# Recognition of Spore-associated protein A by a nanobody

The target is Spore-associated protein A: MPQFKRLGSVAAVVGMTAAGMIATTGTAQAASYNGGCGSGYSVIGSKDVGDGTAYITYNSSNGYNCVVTVSDTPGTAMYLDARLRIHRTDAVWKANEYDAGTFKYYAGPVYIKAVDTCVDYGGSAGNASYIQINYGVHCG

The starting binder is a nanobody of 116 residues: QLQLVESGGGLVQAGGSLRLSCTASGSTGHMGWFRQGPGKEREFVAVINLGTDVTYYVDSVKGRFTISRDNAKNTLYLQMNSLKSEDTAVYYCAALDRSTRIGWYWGKGTRVTVSS

Modelled complex:
Amino acid sequence: MPQFKRLGSVAAVVGMTAAGMIATTGTAQAASYNGGCGSGYSVIGSKDVGDGTAYITYNSSNGYNCVVTVSDTPGTAMYLDARLRIHRTDAVWKANEYDAGTFKYYAGPVYIKAVDTCVDYGGSAGNASYIQINYGVHCG
Amino acid sequence: QLQLVESGGGLVQAGGSLRLSCTASGSTGHMGWFRQGPGKEREFVAVINLGTDVTYYVDSVKGRFTISRDNAKNTLYLQMNSLKSEDTAVYYCAALDRSTRIGWYWGKGTRVTVSS
């Protein structure tokens, strides 16, 4: 008798391994990031924000973080929103902490210097009423 | 087709000033200045969102450099004051348009050399 003890369940924890991992693999950040932060920035994280992805990038030479939100359907106009700030708890975003509008490719870039400091980042693609943020991340 | 034409580079003594200019046709997104020093990667210096006039500066130039534009002439400027030897680089005008292009579009660059 194969003594998996319903290890199919444990192998279904495997579901996190094969299928789930592949679902996240690589459509990955780096393949989809469009270079909107300019030279010297490398992706350090991403967030699904609806019909697009917000990428947070970092430049180790100057200590700056930068965010762009890239559409899943480049060339089709939609609401796009890219946001980045030093972590705080209030709901207000200052004018230099976001870029938003109806665009065909992406929103941003938004820059902030944040060496060893937590940031909030994210945005939206396709829905101006639904801004999605990772709060208090990349703290160093 | 977006075209970027830079001018204004040159040799200047430390403490001096230069103004870089970039004439752009058809840009409606972000514009900025990036620089590449000897043996270094290109880094952002100053960026402006043309729709909102929000500006970003790398810390090493804050208070010394000012990005600005003249809409009537489709010209972006970088006023560089209190220049230091570490500001020596090729300066590139760059543009991004969130509705017509993916990624940065680059000028050919203008050289700035700051002597001590």
């Amino acid at each position: 008798m194969p003594q998996f003890k319903r290890l199919g369940s444990v192998a279904a924890v495997v579901g996190m391994t094969a299928a789930g991992m592949i679902a996240t693999t690589g459509t990955a950040q780096a393949a989809s990031y469009n270079g909107g932060c300019g030279s010297g920035y490398s992706v350090i994280g991403s967030k699904d924000v609806g019909d697009g992805t917000a990428y947070i990038t970092y430049n180790s030479s100057n200590g700056y973080n930068c965010v762009v939100t890239v559409s899943d359907t480049p060339g089709t106009a939609m609401y796009l929103d890219a946001r980045l700030r030093i972590h705080r708890t209030d709901a207000v975003w200052k004018a230099n902490e976001y870029d938003a509008g109806t665009f065909k490719y992406y929103a941003g870039p938004v820059y902030i210097k944040a060496v060893d400091t937590c940031v909030d980042y994210g945005g939206s693609a396709g829905n101006a009423s639904y801004i999605q943020i990772n709060y208090g991340v990349h703290c160093g | 087709q977006l075209q970027l034409v830079e001018s204004g580079g040159g040799l200047v003594q430390a403490g001096g000033s230069l103004r870089l200019s970039c004439t752009a046709s058809g840009s409606t997104g972000h514009m900025g200045w990036f620089r590449q020093g000897p043996g270094k990667e290109r880094e952002f210096v100053a960026v402006i969102n043309l729709g909102t006039d929000v500006t970003y500066y790398v810390d090493s130039v804050k208070g010394r450099f000012t990005i600005s534009r003249d809409n009537a002439k489709n010209t972006l400027y970088l006023q560089m004051n209190s220049l230091k030897s570490e500001d020596t680089a090729v300066y590139y005008c760059a543009a991004l348009d969130r509705s017509t292009r993916i990624g940065w579009y680059w000028g050919k660059g203008t050289r700035v050399t700051v002597s001590s």

The site combines a glycine-rich target loop (Gly35 to Gly38), a loop running from Tyr105 to Pro109, and strands bearing Tyr64, Asp99, Tyr111 and Lys113. In the starting complex, binder Arg98 and Asp59 form salt bridges with target Asp99 and Lys113, respectively.

All structures and binding outcomes described here are computed, not measured. Residues are numbered sequentially along each chain, without an antibody scheme. Each round is compared with the parent sequence, the best design up to that point.

## Around the target's Asp99 and its two loops

Round 1 combines N49Y and R101W. Binder Asn49 hydrogen-bonds to target Asp99, while binder Arg101 grazes target Tyr105. So modified, the binder is predicted to bind far less readily. No reliable pose emerges. Losing the hydrogen bond may matter, but the effects of the replacements cannot be separated.

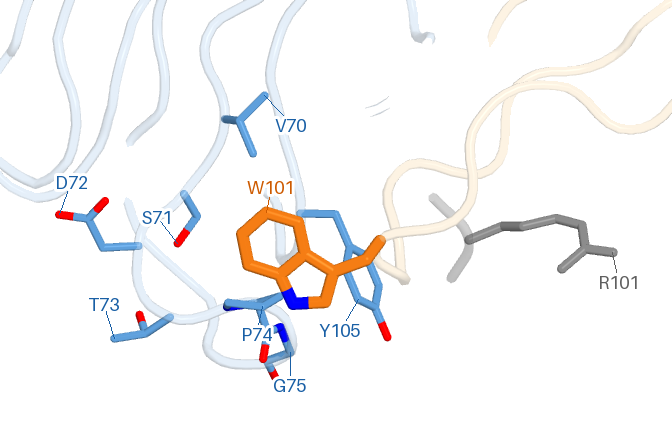
R101W is laid onto the earlier pose near target Pro74 and Tyr105, with the old side chain gray, the new one orange and target residues blue. Each close-up shows one of several predicted models, with close polar atoms joined by dashes; the discussion ignores those that don't recur across predictions.

Round 2 makes W104Q. Binder Trp104 lies against target Gly36 and Gly38 and hydrogen-bonds to the backbone of the former. The replacement greatly weakens predicted binding, leaving no dependable pose. Glycines expose flat stretches of backbone, which an indole ring probably covers much better than a flexible glutamine can.

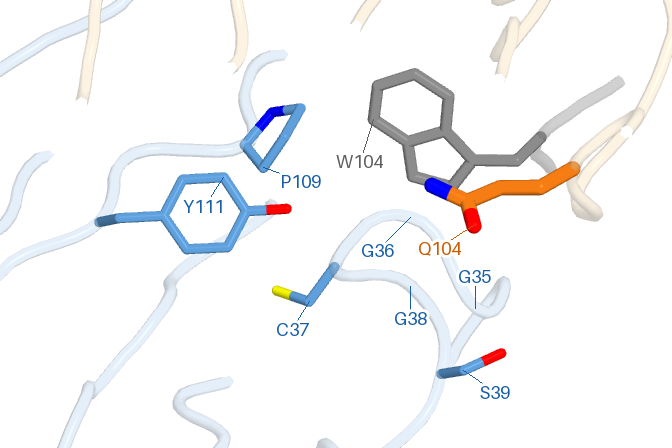
W104Q is shown beside target Gly35 to Ser39.

Round 3 applies H30R to a histidine resting on target Gly108 and Pro109. The replacement is worth a look because it severely impairs modelled binding. The binder cannot be placed with confidence; arginine may be too long, or its charge too costly to bury here.

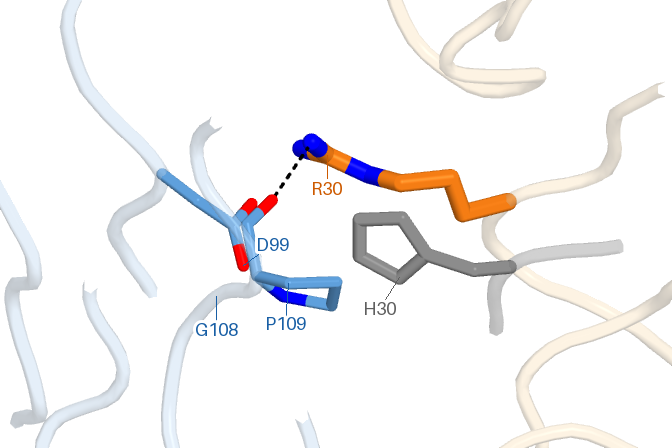
H30R is shown with target Asp99, Gly108 and Pro109.

Round 4 introduces S99Y where binder Ser99 brushes target Lys104 and Tyr105. As long as it is included, the binder is expected to underperform the parent sequence. No trustworthy pose explains why, though a large ring may fit poorly at this edge.

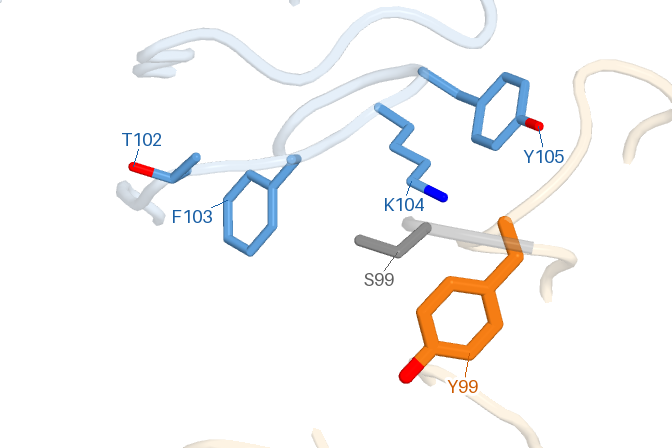
S99Y is shown alongside target Thr102 to Tyr105.

Round 5 pairs H30F, over target Gly108 and Pro109, with T100I, where the threonine just reaches target Tyr105. Relative to the parent sequence, the pair seems to favor complex formation in the model, and both are carried forward. Binder Phe30 keeps the histidine's partners and adds target Asp99, while binder Ile100 skims target Tyr105 and Tyr106. Added nonpolar surface may help, but neither replacement can be credited alone.

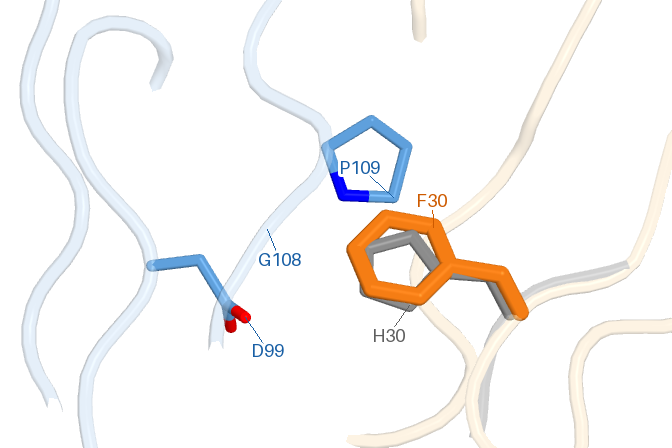
H30F is shown with target Asp99, Gly108 and Pro109.

## The Tyr111 strand and the Tyr105 edge of the target

Round 6 makes Y56F and S99T. Binder Tyr56 rests on target Val110 and Tyr111 and hydrogen-bonds to the backbone of target Asn96; binder Ser99 lightly touches target Tyr105. Predicted affinity for the variant goes down sharply.

Binder Phe56 retains the ring contacts but lacks the hydrogen bond, and binder Thr99 gains a backbone hydrogen bond to target Tyr105. Binder Val54 and Arg101 also lose their packing against target Ala95 and Tyr105, respectively. The missing hydroxyl is a plausible cause, although the branched threonine may contribute.

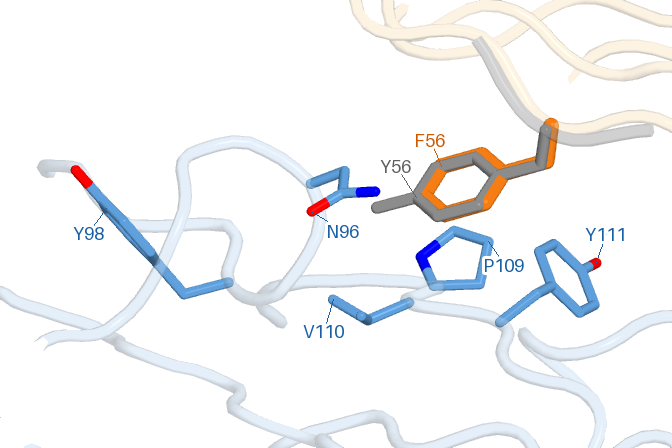
Y56F is shown among target Asn96, Val110 and Tyr111.

Round 7 combines S99Y and I100W. Both old residues graze target Tyr105, and the isoleucine also reaches target Tyr106. The binder is now predicted to bind much less readily. Its Tyr99 nevertheless hydrogen-bonds to the backbone of target Thr102 and lies against target Phe103 and Lys104, while its Trp100 hardly engages. These contacts do not explain the loss, whose direction agrees with that of S99Y alone.

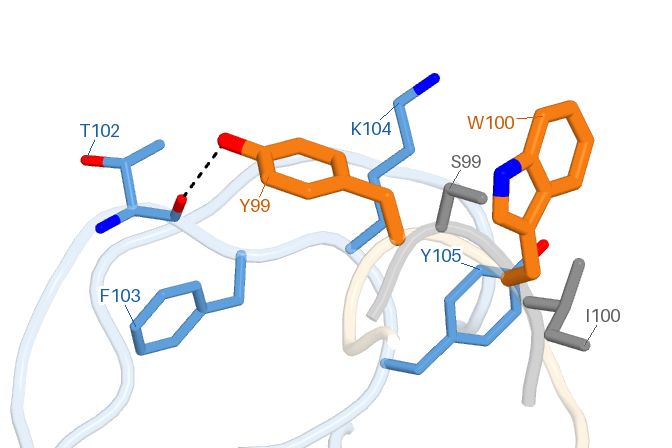
S99Y and I100W are shown beside target Thr102 to Tyr105.

Round 8 joins R101V with W104Q. In this parent, binder Arg101 leans on target Tyr105, and binder Trp104 covers target Gly38 and bonds to the target's Gly36 backbone. The pair greatly weakens computed binding and yields no reliable pose. Since W104Q was damaging alone, the result says little about valine.

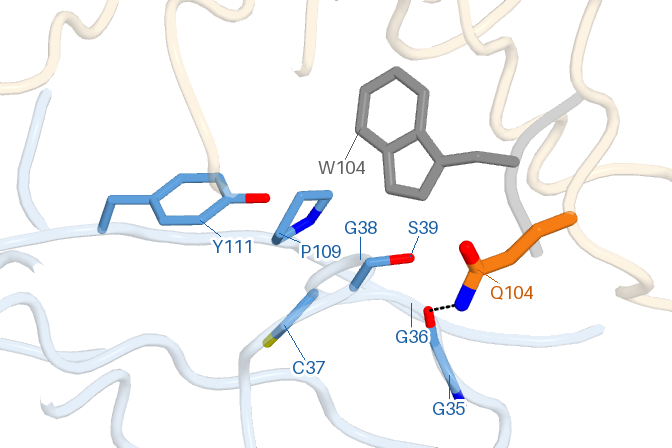
W104Q is shown with target Gly36, Gly38, Pro109 and Tyr111.

Round 9 makes V47Y, where binder Val47 meets target Tyr111. It merits attention because it strongly impairs predicted binding. The pose is uncertain, but a space suited to valine probably cannot hold a phenol ring.

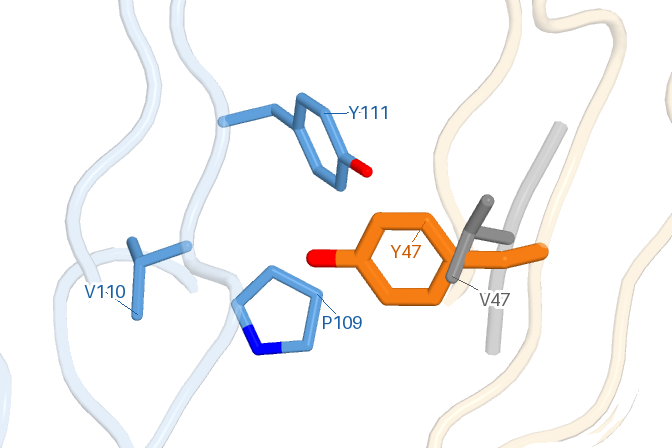
V47Y is shown near target Pro109, Val110 and Tyr111.

## The target loop from Tyr105 to Pro109

Round 10 introduces R101L at the arginine lying against target Tyr105. With this replacement, the binder is expected to outbind the parent sequence, and the leucine is kept. It holds the same contact, while binder Arg98 gains a backbone-to-backbone hydrogen bond with target Tyr105 and binder Ser99 settles against target Lys104. A compact, uncharged side chain may suit the aromatic surface and let the binder loop seat better.

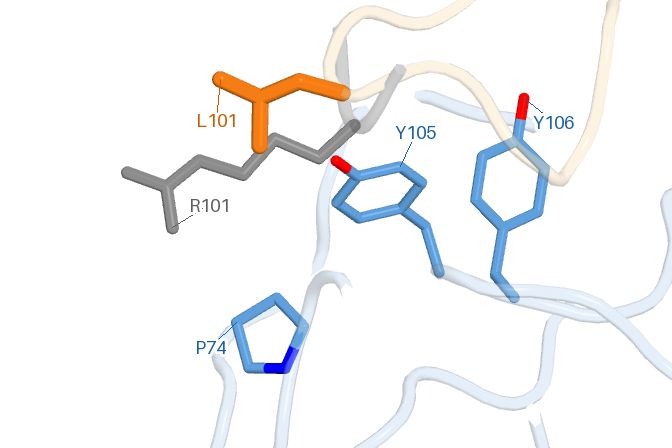
R101L is shown with target Pro74, Tyr105 and Tyr106.

Round 11 makes F30H, returning histidine to where phenylalanine touches target Asp99, Gly108 and Pro109. Relative to the parent sequence, this appears to favor the modelled complex, and it is carried forward.

Binder His30 hydrogen-bonds to the target's Gly108 backbone and rests on its Pro109. Binder Phe34, Val47 and Leu96 gain contacts with target Gly38, Tyr111 and Gly36, respectively. The contacts gained in round 10 disappear, as does that of binder Arg98 with target Tyr106. A small polar ring probably suits the exposed backbone better. The result also cautions against crediting phenylalanine for round 5.

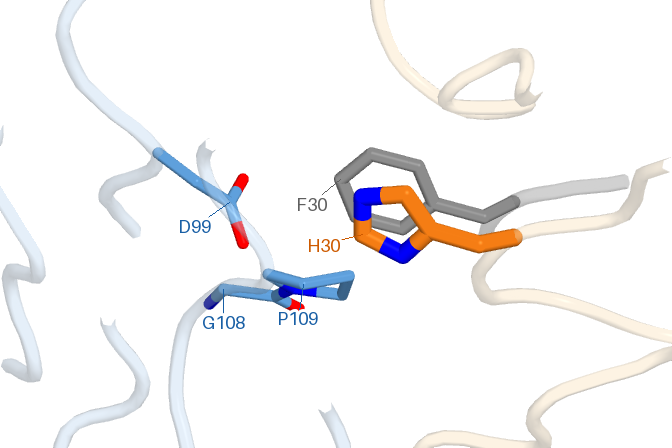
F30H is shown with target Asp99, Gly108 and Pro109.

Round 12 combines H30Y with L101R. The histidine holds target Gly108 and Pro109, and the leucine now touches target Asn34 as well as Tyr105. Predicted affinity falls steeply. Binder Tyr30 bonds to the backbone of target Pro109 instead, and binder Arg101 contacts target Pro74 and Tyr105, with a backbone hydrogen bond to target Asn34. Binder Asp97 loses its backbone hydrogen bond to target Tyr106, suggesting a shifted loop, though either replacement could be responsible.

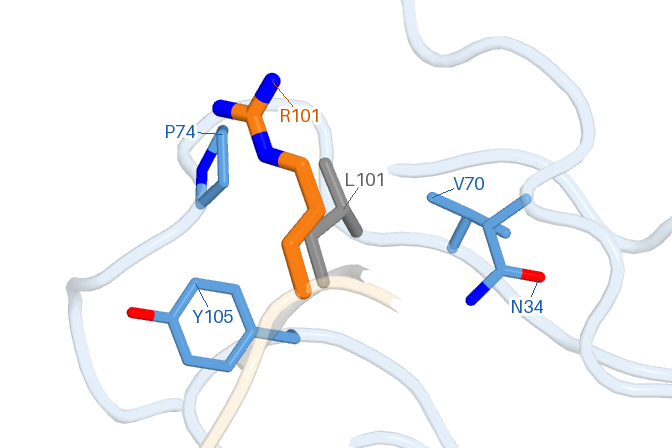
L101R is shown among target Asn34, Val70, Pro74 and Tyr105.

Round 13 makes L101R alone, removing the leucine from target Asn34 and Tyr105. This binder is predicted to bind far less readily. Its arginine only skims target Tyr105 and Tyr106, and its Asp97 again loses the backbone bond. Binder Tyr56 also loses packing against target Asn96, although binder Val58 gains target Asn62. Arginine alone thus suffices for a large loss, supporting the idea that leucine seats the loop and leaving the effect of H30Y unresolved.

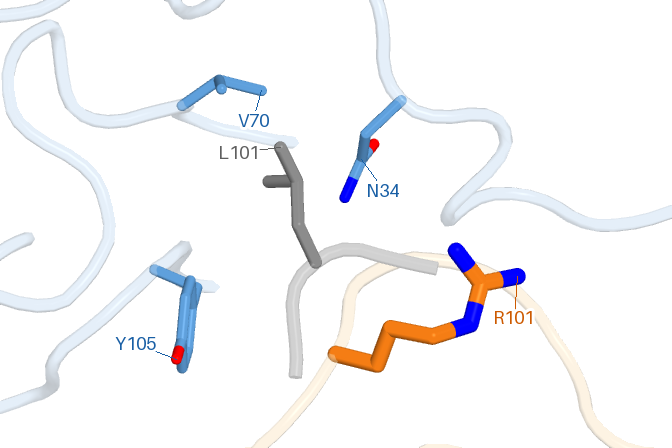
L101R is shown with target Asn34, Val70 and Tyr105.

## Around the target's Tyr106 and Ala95

Round 14 pairs L96G with I100Y. Binder Leu96 contacts target Gly36, Tyr106 and Pro109, while binder Ile100 brushes target Tyr105 and Tyr106. The pair has essentially no effect on predicted binding, and the parent sequence stays.

Both new residues make only glancing contact. Binder His30 shifts its hydrogen bond from target Gly108 to Tyr106 and packs there, binder Val58 gains target Asn62, and binder Asp97 loses its backbone bond. This rearrangement may offset the missing leucine.

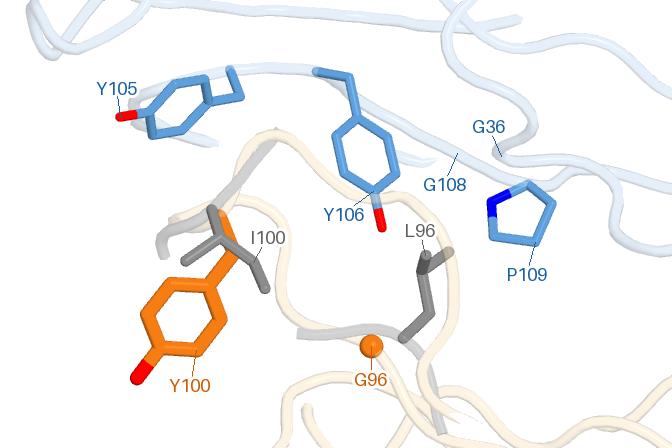
L96G and I100Y are shown with target Gly36, Tyr105, Tyr106 and Pro109.

Round 15 applies I100E to the same isoleucine at the fringe of target Tyr105 and Tyr106. It is of interest because it scarcely moves computed binding, and it is not retained. Glutamate makes the same faint contacts, probably leaving its charge in solvent.

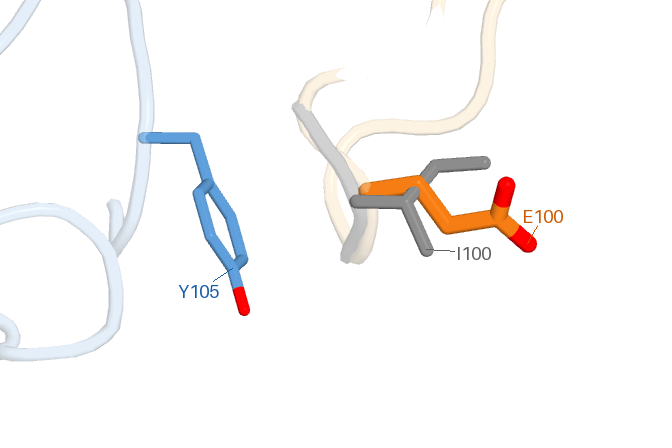
I100E is shown beside target Tyr105.

Round 16 combines V54L and L96V. Binder Val54 sits on the target's helical Ala95 and Asn96, and binder Leu96 spans target Gly36, Tyr106 and Pro109. With both included, the binder is expected to fall far short of the parent sequence. No dependable pose results. The earlier tolerance of glycine at binder position 96 hints at crowding by the larger Leu54, but valine's branching could also disturb the loop.

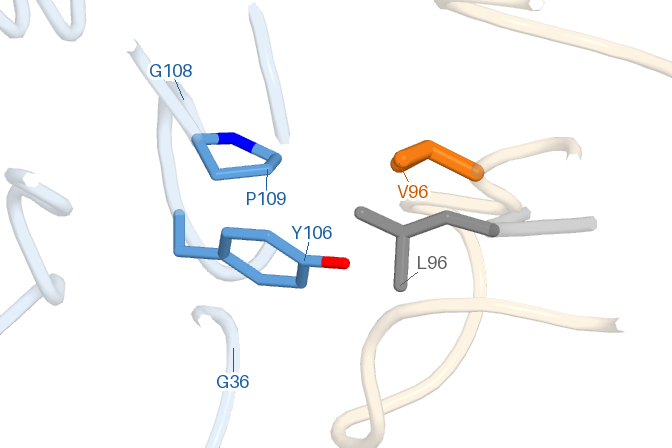
L96V is shown with target Gly36, Tyr106, Gly108 and Pro109.

## The interface as a whole

The best design overall carries T100I and R101L: QLQLVESGGGLVQAGGSLRLSCTASGSTGHMGWFRQGPGKEREFVAVINLGTDVTYYVDSVKGRFTISRDNAKNTLYLQMNSLKSEDTAVYYCAALDRSILIGWYWGKGTRVTVSS

It is predicted to bind far better than the starting nanobody, and its interface is modelled with moderate confidence.

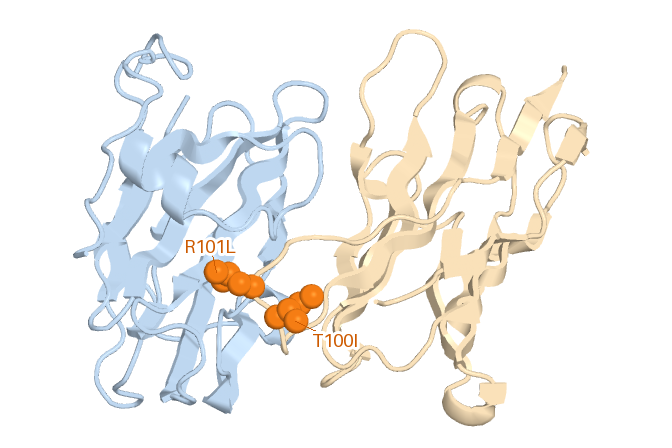
The final complex is shown with the target pale blue, the binder pale orange and the T100I and R101L side chains as orange spheres.

The predictions favor a binder that covers the target's exposed loop backbone with rings able to hydrogen-bond: Trp104 over target Gly36 and Gly38, and His30 over target Gly108 and Pro109. They also favor moderately sized aliphatic side chains against the target's tyrosines, with binder Leu101 on Tyr105 and binder Val47 on Tyr111.

Binder Asn49, Val54 and the hydroxyl of Tyr56 appear worth preserving, though the evidence comes only from paired replacements. The salt bridges of binder Asp59 and Arg98 are present in the final model but untested. Binder position 100 tolerates varied chemistry, and the evidence at position 96 is mixed. The predictions disfavor arginine at binder positions 30 and 101, tyrosine at 47 and 99, and glutamine in place of Trp104.